Biochemist: A bulky phenylalanine sits in a loop of our target, a DUF551 domain-containing protein from Haemophilus parahaemolyticus.

The target reads: MSNWIKCSERLPEVIGEFNMSHSILLYGQEDVFEPFCIFIGYMIEGNRFYSDNGECENITHWQPLPEPPREK

The starting nanobody reads: QVQLVESGGGLVQAGDSLTLSCAASGRTSSIRGMGWFRQHPGKEREFVASINWRFGVTYYADSVKGRFTISRDDVKNMVYLQMNSLKPEDTAVYYCAALARDSSDPSGRLYPYWGQGTQVTVSS

Backbone model:
């Protein structure tokens, strides 16, 4: 079960005054030519989202990363 | 995990320039951002400037915007603060800080790491 948060309703929290969030799950486009999909990224300077490939486009939702799997 | 050492502080006169340096060591591949903070006598530490490590995106406190420049050398794991047009109110202990992952926390959460600080004194 996922708990997606609309960016229009609440943005990710930045870490103190570092102007950067923790790593989070994003829903949107890594590039204007890419389909909407889920990927890992972060937010800086308020509404600007990044992945390992650079600034992202049309990020509409986010959620915290899940906890690691339990080993049993 | 990450150790930070500042250098370049000193005594200067108003209007002078000064460059601070910060060297990072340890698990430097885990660094996601670095910045500078300062603490005036008797006050809490305040933000000065930050730089996103991967893409070099910078951010500045309003009080230093236009006068200070943060930059990096990611080969040497160094961050610099060029301080121009220094004023007596810039007098503070300047701390280098890094946001990095900690190997003891598999969640991927970022943690702040701090240097010991370097004194900058600006006389009129």
């Amino acid at each position: 079960m996922s708990n997606w948060i609309k960016c229009s309703e609440r943005l990710p929290e930045v870490i103190g005054e570092f102007n950067m969030s923790h790593s989070i799950l994003l829903y949107g486009q890594e590039d204007v030519f890419e389909p909407f999909c889920i990927f890992i990224g972060y937010m800086i300077e308020g509404n600007r989202f990044y992945s390992d490939n650079g600034e992202c486009e049309n990020i509409t939702h986010w959620q915290p990363l899940p906890e690691p799997p339990r080993e049993k | 995990q990450v150790q930070l050492v500042e250098s370049g502080g000193g005594l200067v006169q108003a209007g002078d320039s000064l460059t601070l340096s910060c060297a990072a060591s340890g698990r430097t591949s885990s660094i996601r951002g670095m910045g500078w903070f300062r603490q005036h006598p008797g006050k809490e530490r305040e933000f000065v400037a930050s730089i996103n490590w991967r893409f070099g995106v910078t951010y500045y406190a309003d009080s230093v915007k236009g006068r200070f420049t943060i930059s990096r050398d990611d080969v040497k794991n160094m961050v610099y603060l060029q301080m121009n047009s220094l004023k007596p109110e810039d007098t503070a202990v300047y701390y280098c800080a890094a946001l990095a992952r900690d190997s003891s926390d598999p969640s991927g959460r970022l943690y702040p790491y701090w240097g010991q600080g370097t004194q900058v004194t600006v006389s009129s």

Structural biologist: That nanobody has no reliable pose. All structures here are predicted, and effects on binding are computed from them, not measured. Numbering runs sequentially along each chain, and each candidate is compared with the reference, the best design so far.

Biochemist: What does Tyr59 to His do in the binder's CDR2?

Structural biologist: It ranks about the same. Neither version settles on the target, so the start remains the reference.

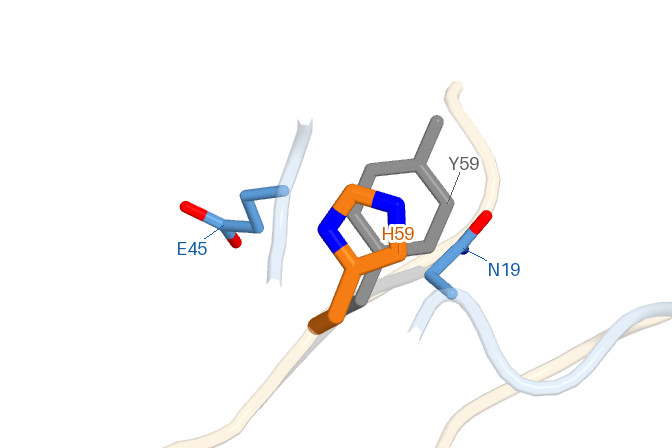
Tyr59 to His near target Asn19 and Glu45, with the old side chain gray, the new orange and target residues blue. The close-ups each come from a single predicted structure, whose polar contacts are dashed; the discussion ignores those that don't recur across predictions.

Biochemist: And Gly33 to Glu in CDR1, with Ser107 to Thr and Tyr111 to Thr in CDR3?

Structural biologist: This candidate ranks better and becomes the reference. A pose emerges: Glu33 lies against target Met20, Thr107 grazes target Leu65 and Pro68, and Thr111 makes no consistent contact. The three edits share the credit.

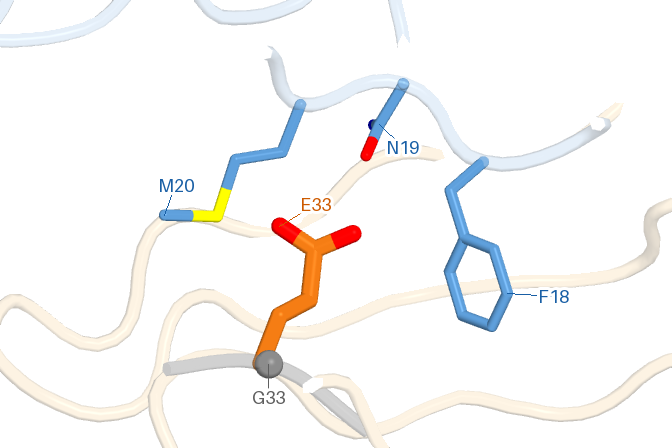
Gly33 to Glu beside target Phe18, Asn19 and Met20.

Biochemist: Asn52 to Leu, in CDR2?

Structural biologist: Predicted affinity increases, so leucine stays. Asparagine hydrogen-bonds to target Tyr42 and touches target Ile44. Leucine gives up that bond but contacts both Met20 and Ile44, a greasy pair that probably suits it better. Meanwhile, binder Glu33 trades target Met20 for Phe18 and hydrogen-bonds to the side chain and backbone of Asn19.

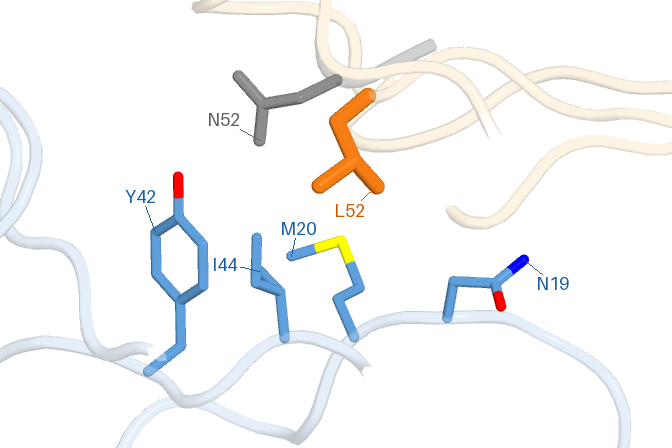
Asn52 to Leu among target Met20, Tyr42 and Ile44.

Biochemist: What about Arg32 to Ser in CDR1, with Arg109 to Leu in CDR3?

Structural biologist: They rank far worse, and the pose becomes uncertain. In the reference, Arg32 rests on target Met20, while Arg109 lies against target His22 and hydrogen-bonds to it. Losing either long side chain could be responsible.

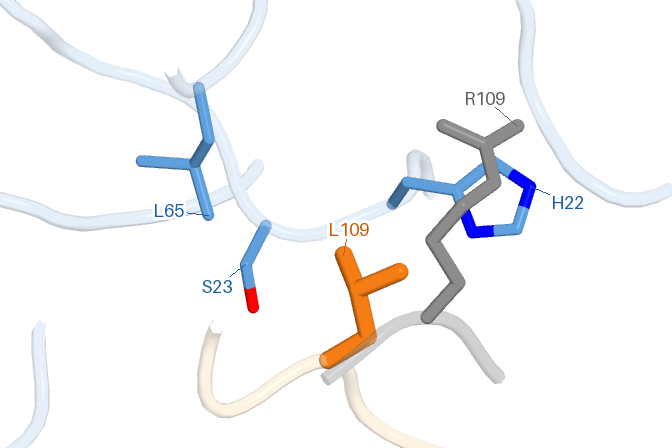
Arg109 to Leu near target His22, Ser23 and Leu65.

Biochemist: Val57 to Ile, in CDR2?

Structural biologist: Isoleucine is superior by the score and joins the reference. Valine reaches only target Ile44, whereas isoleucine also meets target Tyr50. Its extra carbon plausibly covers more of the nonpolar surface on these strands.

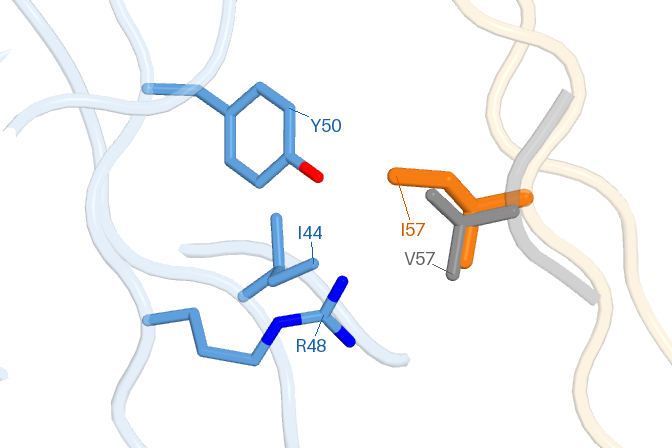
Val57 to Ile beside target Ile44 and Tyr50.

Biochemist: How does Leu52 to Phe fare with Tyr59 to His?

Structural biologist: The pair is predicted to weaken binding greatly. Phe52 keeps target Met20 and Ile44 but loses Asn19. His59 also loses target Asn19, and hydrogen-bonds to the side chain of Glu45 where tyrosine uses its backbone. Either edit could carry the cost.

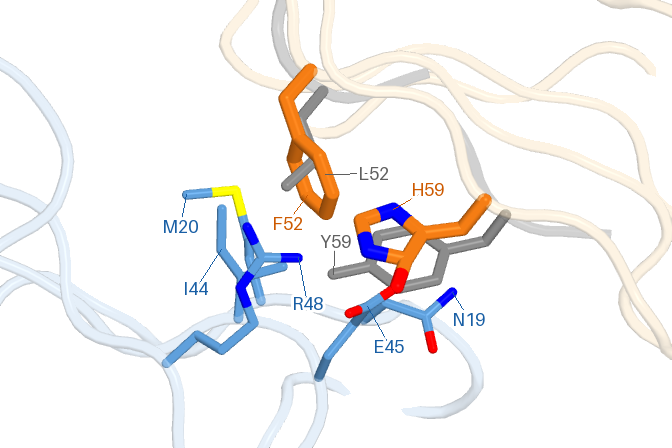
Leu52 to Phe and Tyr59 to His near target Asn19, Met20, Ile44 and Glu45.

Biochemist: Leu52 to Asp with Arg54 to Gly, both in CDR2?

Structural biologist: Predicted affinity decreases sharply, and no dependable pose remains. Aspartate puts a charge where leucine meets target Met20 and Ile44. Glycine removes the arginine that lies against target Asp52 and hydrogen-bonds to its backbone. Both are plausible liabilities.

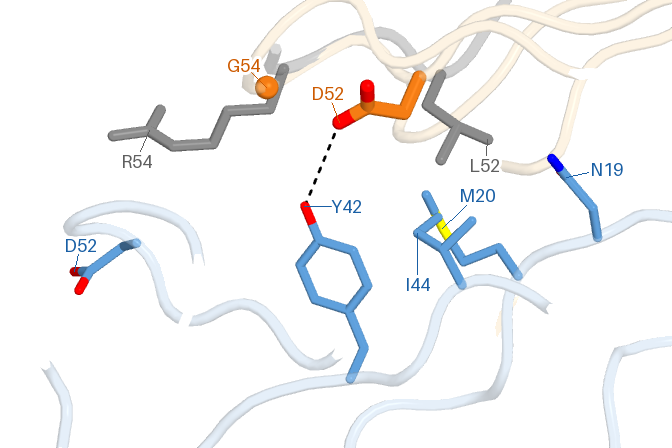
Leu52 to Asp and Arg54 to Gly near target Met20, Ile44 and Asp52.

Biochemist: Ile57 to Thr?

Structural biologist: That ranks far worse, with no trustworthy pose. Threonine is branched too, but smaller and polar. With valine also trailing isoleucine, target Ile44 and Tyr50 appear to favor ample hydrocarbon here.

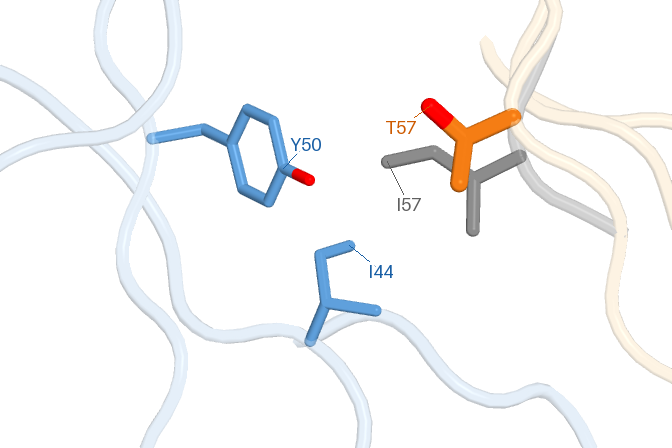
Ile57 to Thr beside target Ile44 and Tyr50.

Biochemist: Suppose Leu52 to Val and Phe55 to Ser in CDR2 come with Arg109 to Lys.

Structural biologist: The combination is far inferior by the score. Val52 keeps target Ile44 but loses Asn19 and Met20. Ser55 keeps target Tyr50 but loses Asn53 and Gly54. Lys109 touches target His22 without the hydrogen bond. Each smaller side chain gives something up, so none can be singled out.

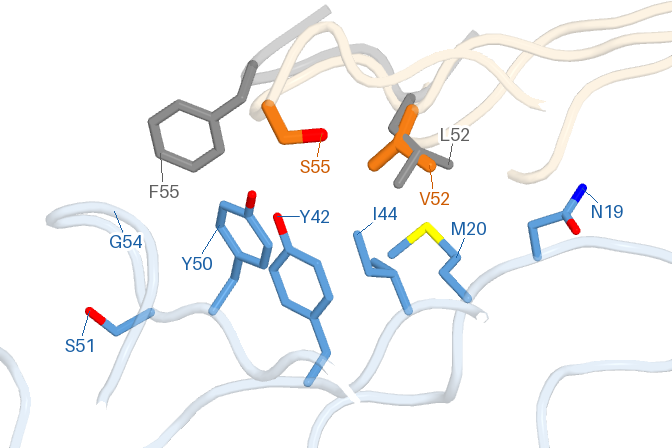
Phe55 to Ser and Leu52 to Val near target Met20, Ile44, Tyr50 and Gly54.

Biochemist: Thr107 to Trp and Pro112 to Glu, in CDR3?

Structural biologist: They are predicted to strengthen binding, and both are carried forward. Threonine only brushes the target stretch from Leu65 to Pro68. Tryptophan settles against Leu65, Glu67 and Pro68 and hydrogen-bonds to the Pro66 backbone. Glu112 touches target Phe18, as proline does, while Arg109 loses its hydrogen bond to target His22. The broad indole is the likelier contributor, but it is not tested alone.

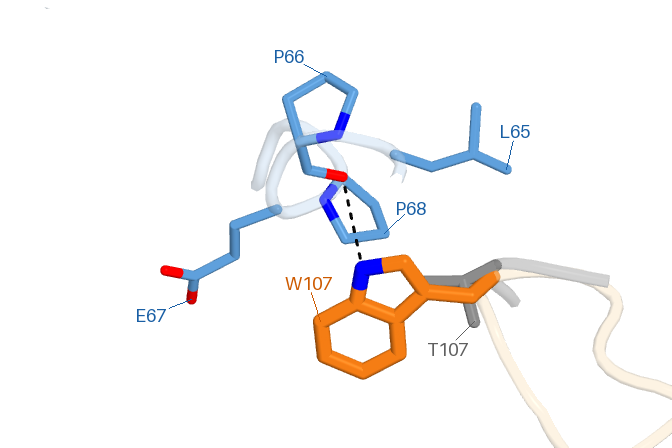
Thr107 to Trp beside target Leu65, Pro66, Glu67 and Pro68.

Biochemist: Leu52 to Phe, this time with Arg54 to Lys?

Structural biologist: It ranks far worse. Phe52 holds target Met20 but loses Ile44. Lys54 still touches target Asp52 but lacks the backbone hydrogen bond, suggesting that positive charge alone may not replace arginine, though the phenylalanine confounds that reading.

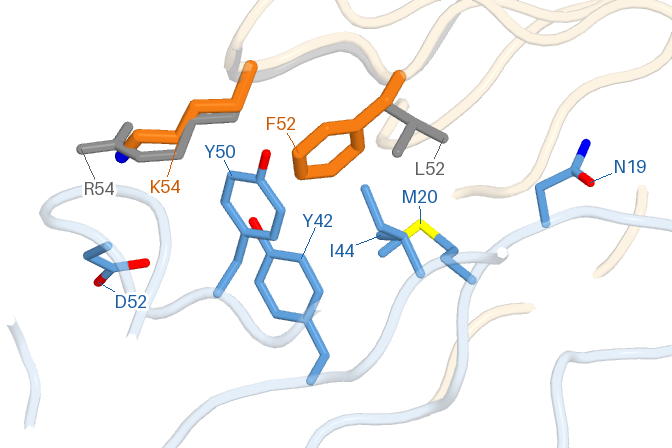
Leu52 to Phe and Arg54 to Lys near target Met20, Ile44 and Asp52.

Biochemist: Ala98 to Ser and Arg101 to Met, in CDR3?

Structural biologist: Predicted affinity is essentially unchanged, and the reference stands. Either residue at 98 just skims target Phe18, and Met101 gives up only a faint contact with target Ser23. Both positions seem peripheral.

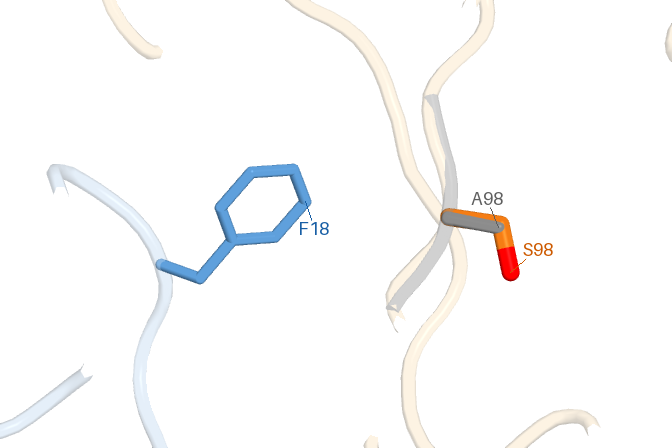
Ala98 to Ser near target Phe18.

Biochemist: What happens with Ser50 to Arg in CDR2?

Structural biologist: Predicted affinity decreases steeply. Serine hydrogen-bonds to target Asn19, whereas arginine reaches target Phe18 and the Glu17 backbone. Binder Arg45 gains a salt bridge to Glu17, but binder Glu33 loses both hydrogen bonds to Asn19. The long side chain apparently disrupts a polar network that the new contacts cannot replace.

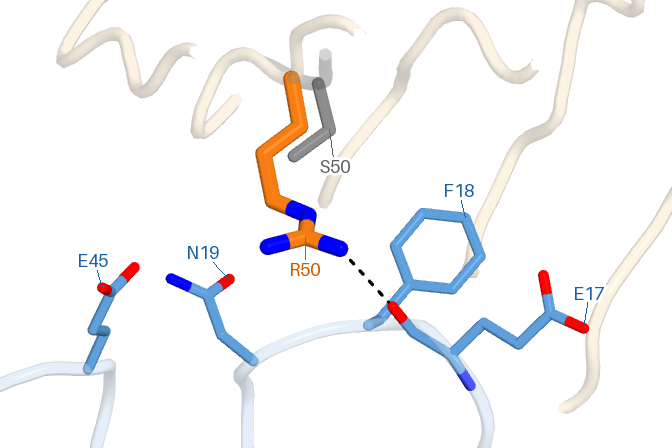
Ser50 to Arg near target Glu17, Phe18 and Asn19.

Biochemist: Glu112 to Phe?

Structural biologist: It ranks worse. Both residues touch target Phe18, and binder Phe47 and Ser50 now reach it too. However, binder Ala97 loses that contact, Ile57 leaves target Ile44, and Tyr59 loses its bond to the target Glu45 backbone. The added ring may shift the binder at CDR2's expense.

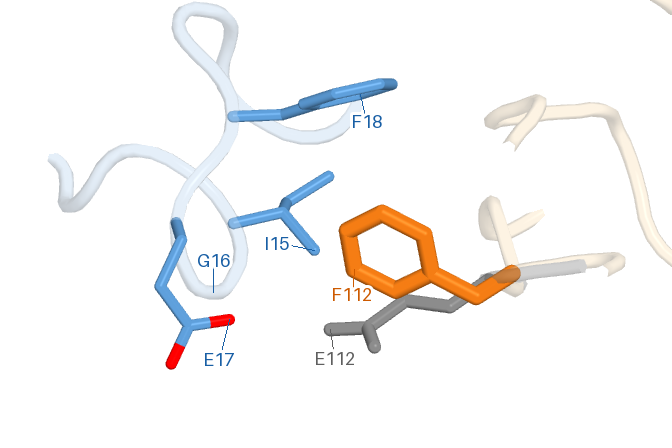
Glu112 to Phe near target Ile15, Glu17 and Phe18.

Biochemist: Leu52 to Ile?

Structural biologist: The two rank about level, so leucine stays. Isoleucine keeps target Met20 and Ile44 and adds Asn19, while binder Glu33 gains a hydrogen bond to the Met20 backbone. These extras bring no clear benefit, and either aliphatic shape seems to fit.

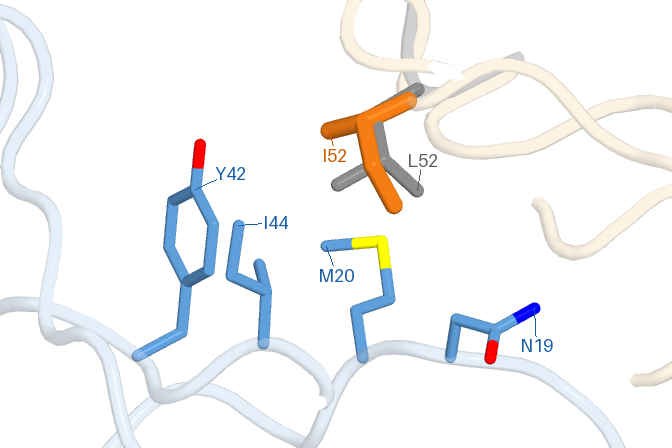
Leu52 to Ile among target Asn19, Met20 and Ile44.

Biochemist: Phe55 to Leu, with Leu110 to Phe in CDR3?

Structural biologist: This candidate is far inferior by the score. Phe110 retains leucine's contacts with target Ile15 and Met20 and its backbone bond to His22, adding packing against Ser21 and His22. But Leu55 keeps Tyr50 and gains Ile44 while abandoning the target loop from Asp52 to Gly54. Binder Arg54 loses Asp52, and binder Ile57 loses Ile44. CDR2 seems to loosen, though either edit could cause that.

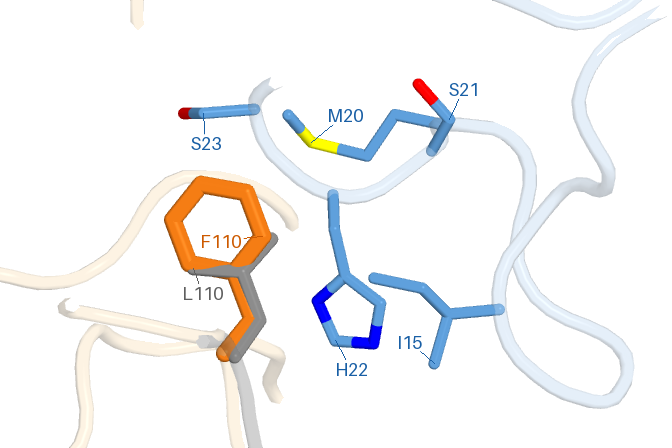
Leu110 to Phe near target Ile15, Met20, Ser21 and His22.

Biochemist: Glu33 to Tyr, Arg54 to Met and Phe55 to Asn?

Structural biologist: Together they are predicted to weaken binding severely. Tyr33 adds target Met20 and keeps a hydrogen bond to the Asn19 side chain, but loses the backbone one. Binder Ser50 loses its bond to Asn19 too. Met54 has no stable partner, and Asn55 merely grazes target Tyr42 and Tyr50. Two regions suffer at once, so blame is uncertain.

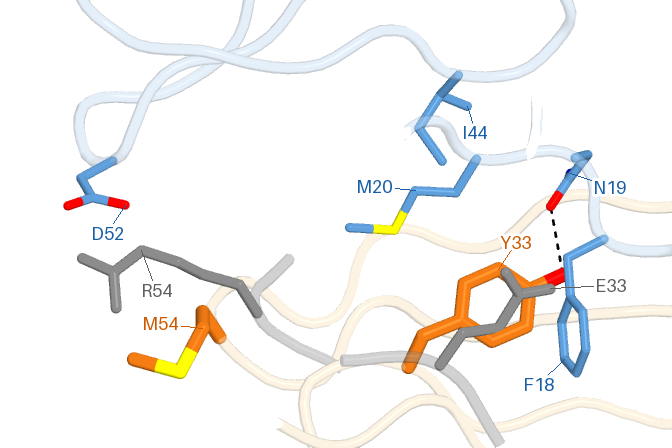
Glu33 to Tyr and Arg54 to Met near target Phe18, Asn19, Met20 and Asp52.

Biochemist: Arg54 to Ser, with Leu99 to Ala in CDR3?

Structural biologist: They rank far worse. Ser54 no longer reaches target Asp52, and Ala99 keeps target Phe18 but loses Ile15. Binder Trp114 also leaves Phe18, and binder Ile57 leaves target Ile44. Either truncation could account for the drop.

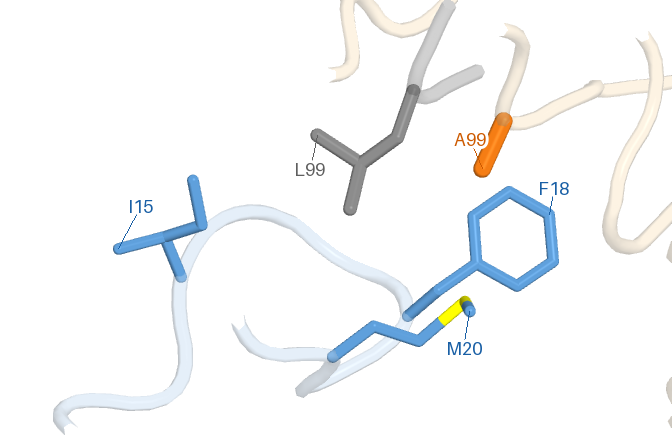
Leu99 to Ala near target Ile15, Phe18 and Met20.

Biochemist: Which design is best overall?

Structural biologist: The reference carrying Glu33, Leu52, Ile57, Trp107, Thr111 and Glu112. It ranks far better than the start and has a confidently predicted interface.

Its sequence is: QVQLVESGGGLVQAGDSLTLSCAASGRTSSIREMGWFRQHPGKEREFVASILWRFGITYYADSVKGRFTISRDDVKNMVYLQMNSLKPEDTAVYYCAALARDSSDPWGRLTEYWGQGTQVTVSS

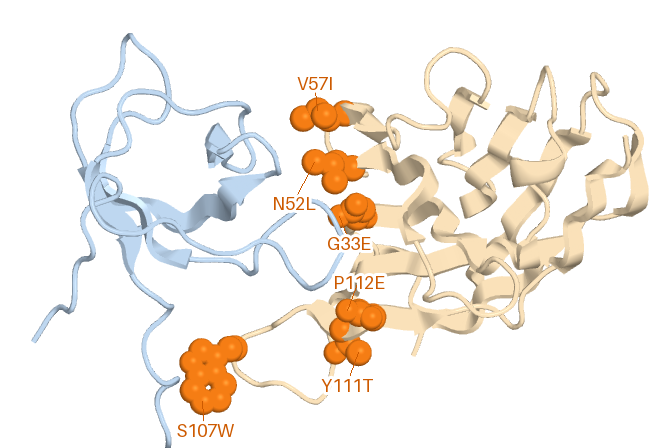
The final complex, with the target pale blue, the binder pale orange and side chains that differ from the start as orange spheres.

Biochemist: So what does this target want?

Structural biologist: The predictions favor surrounding target Phe18, here with binder Glu33, Ala97, Leu99, Glu112 and framework Phe37 and Trp114. Beside it, target Asn19 favors hydrogen bonds from Glu33 and a small Ser50. The nonpolar patch of target Met20, Ile44 and Tyr50 favors leucine or isoleucine at binder position 52 and isoleucine at 57.

Evidence from combined edits is less certain. It favors binder Trp107 against target Leu65 to Pro68, Arg54 and Phe55 at the target's Asp52 loop, and keeping Arg32, Tyr59, Arg109 and Leu110.

The predictions argue against arginine at binder position 50, threonine at 57 and phenylalanine at 112, and more tentatively against replacing Arg54 or putting a ring or charge at 52. Extra contacts do not seem worth displacing those around target Asn19 and Ile44.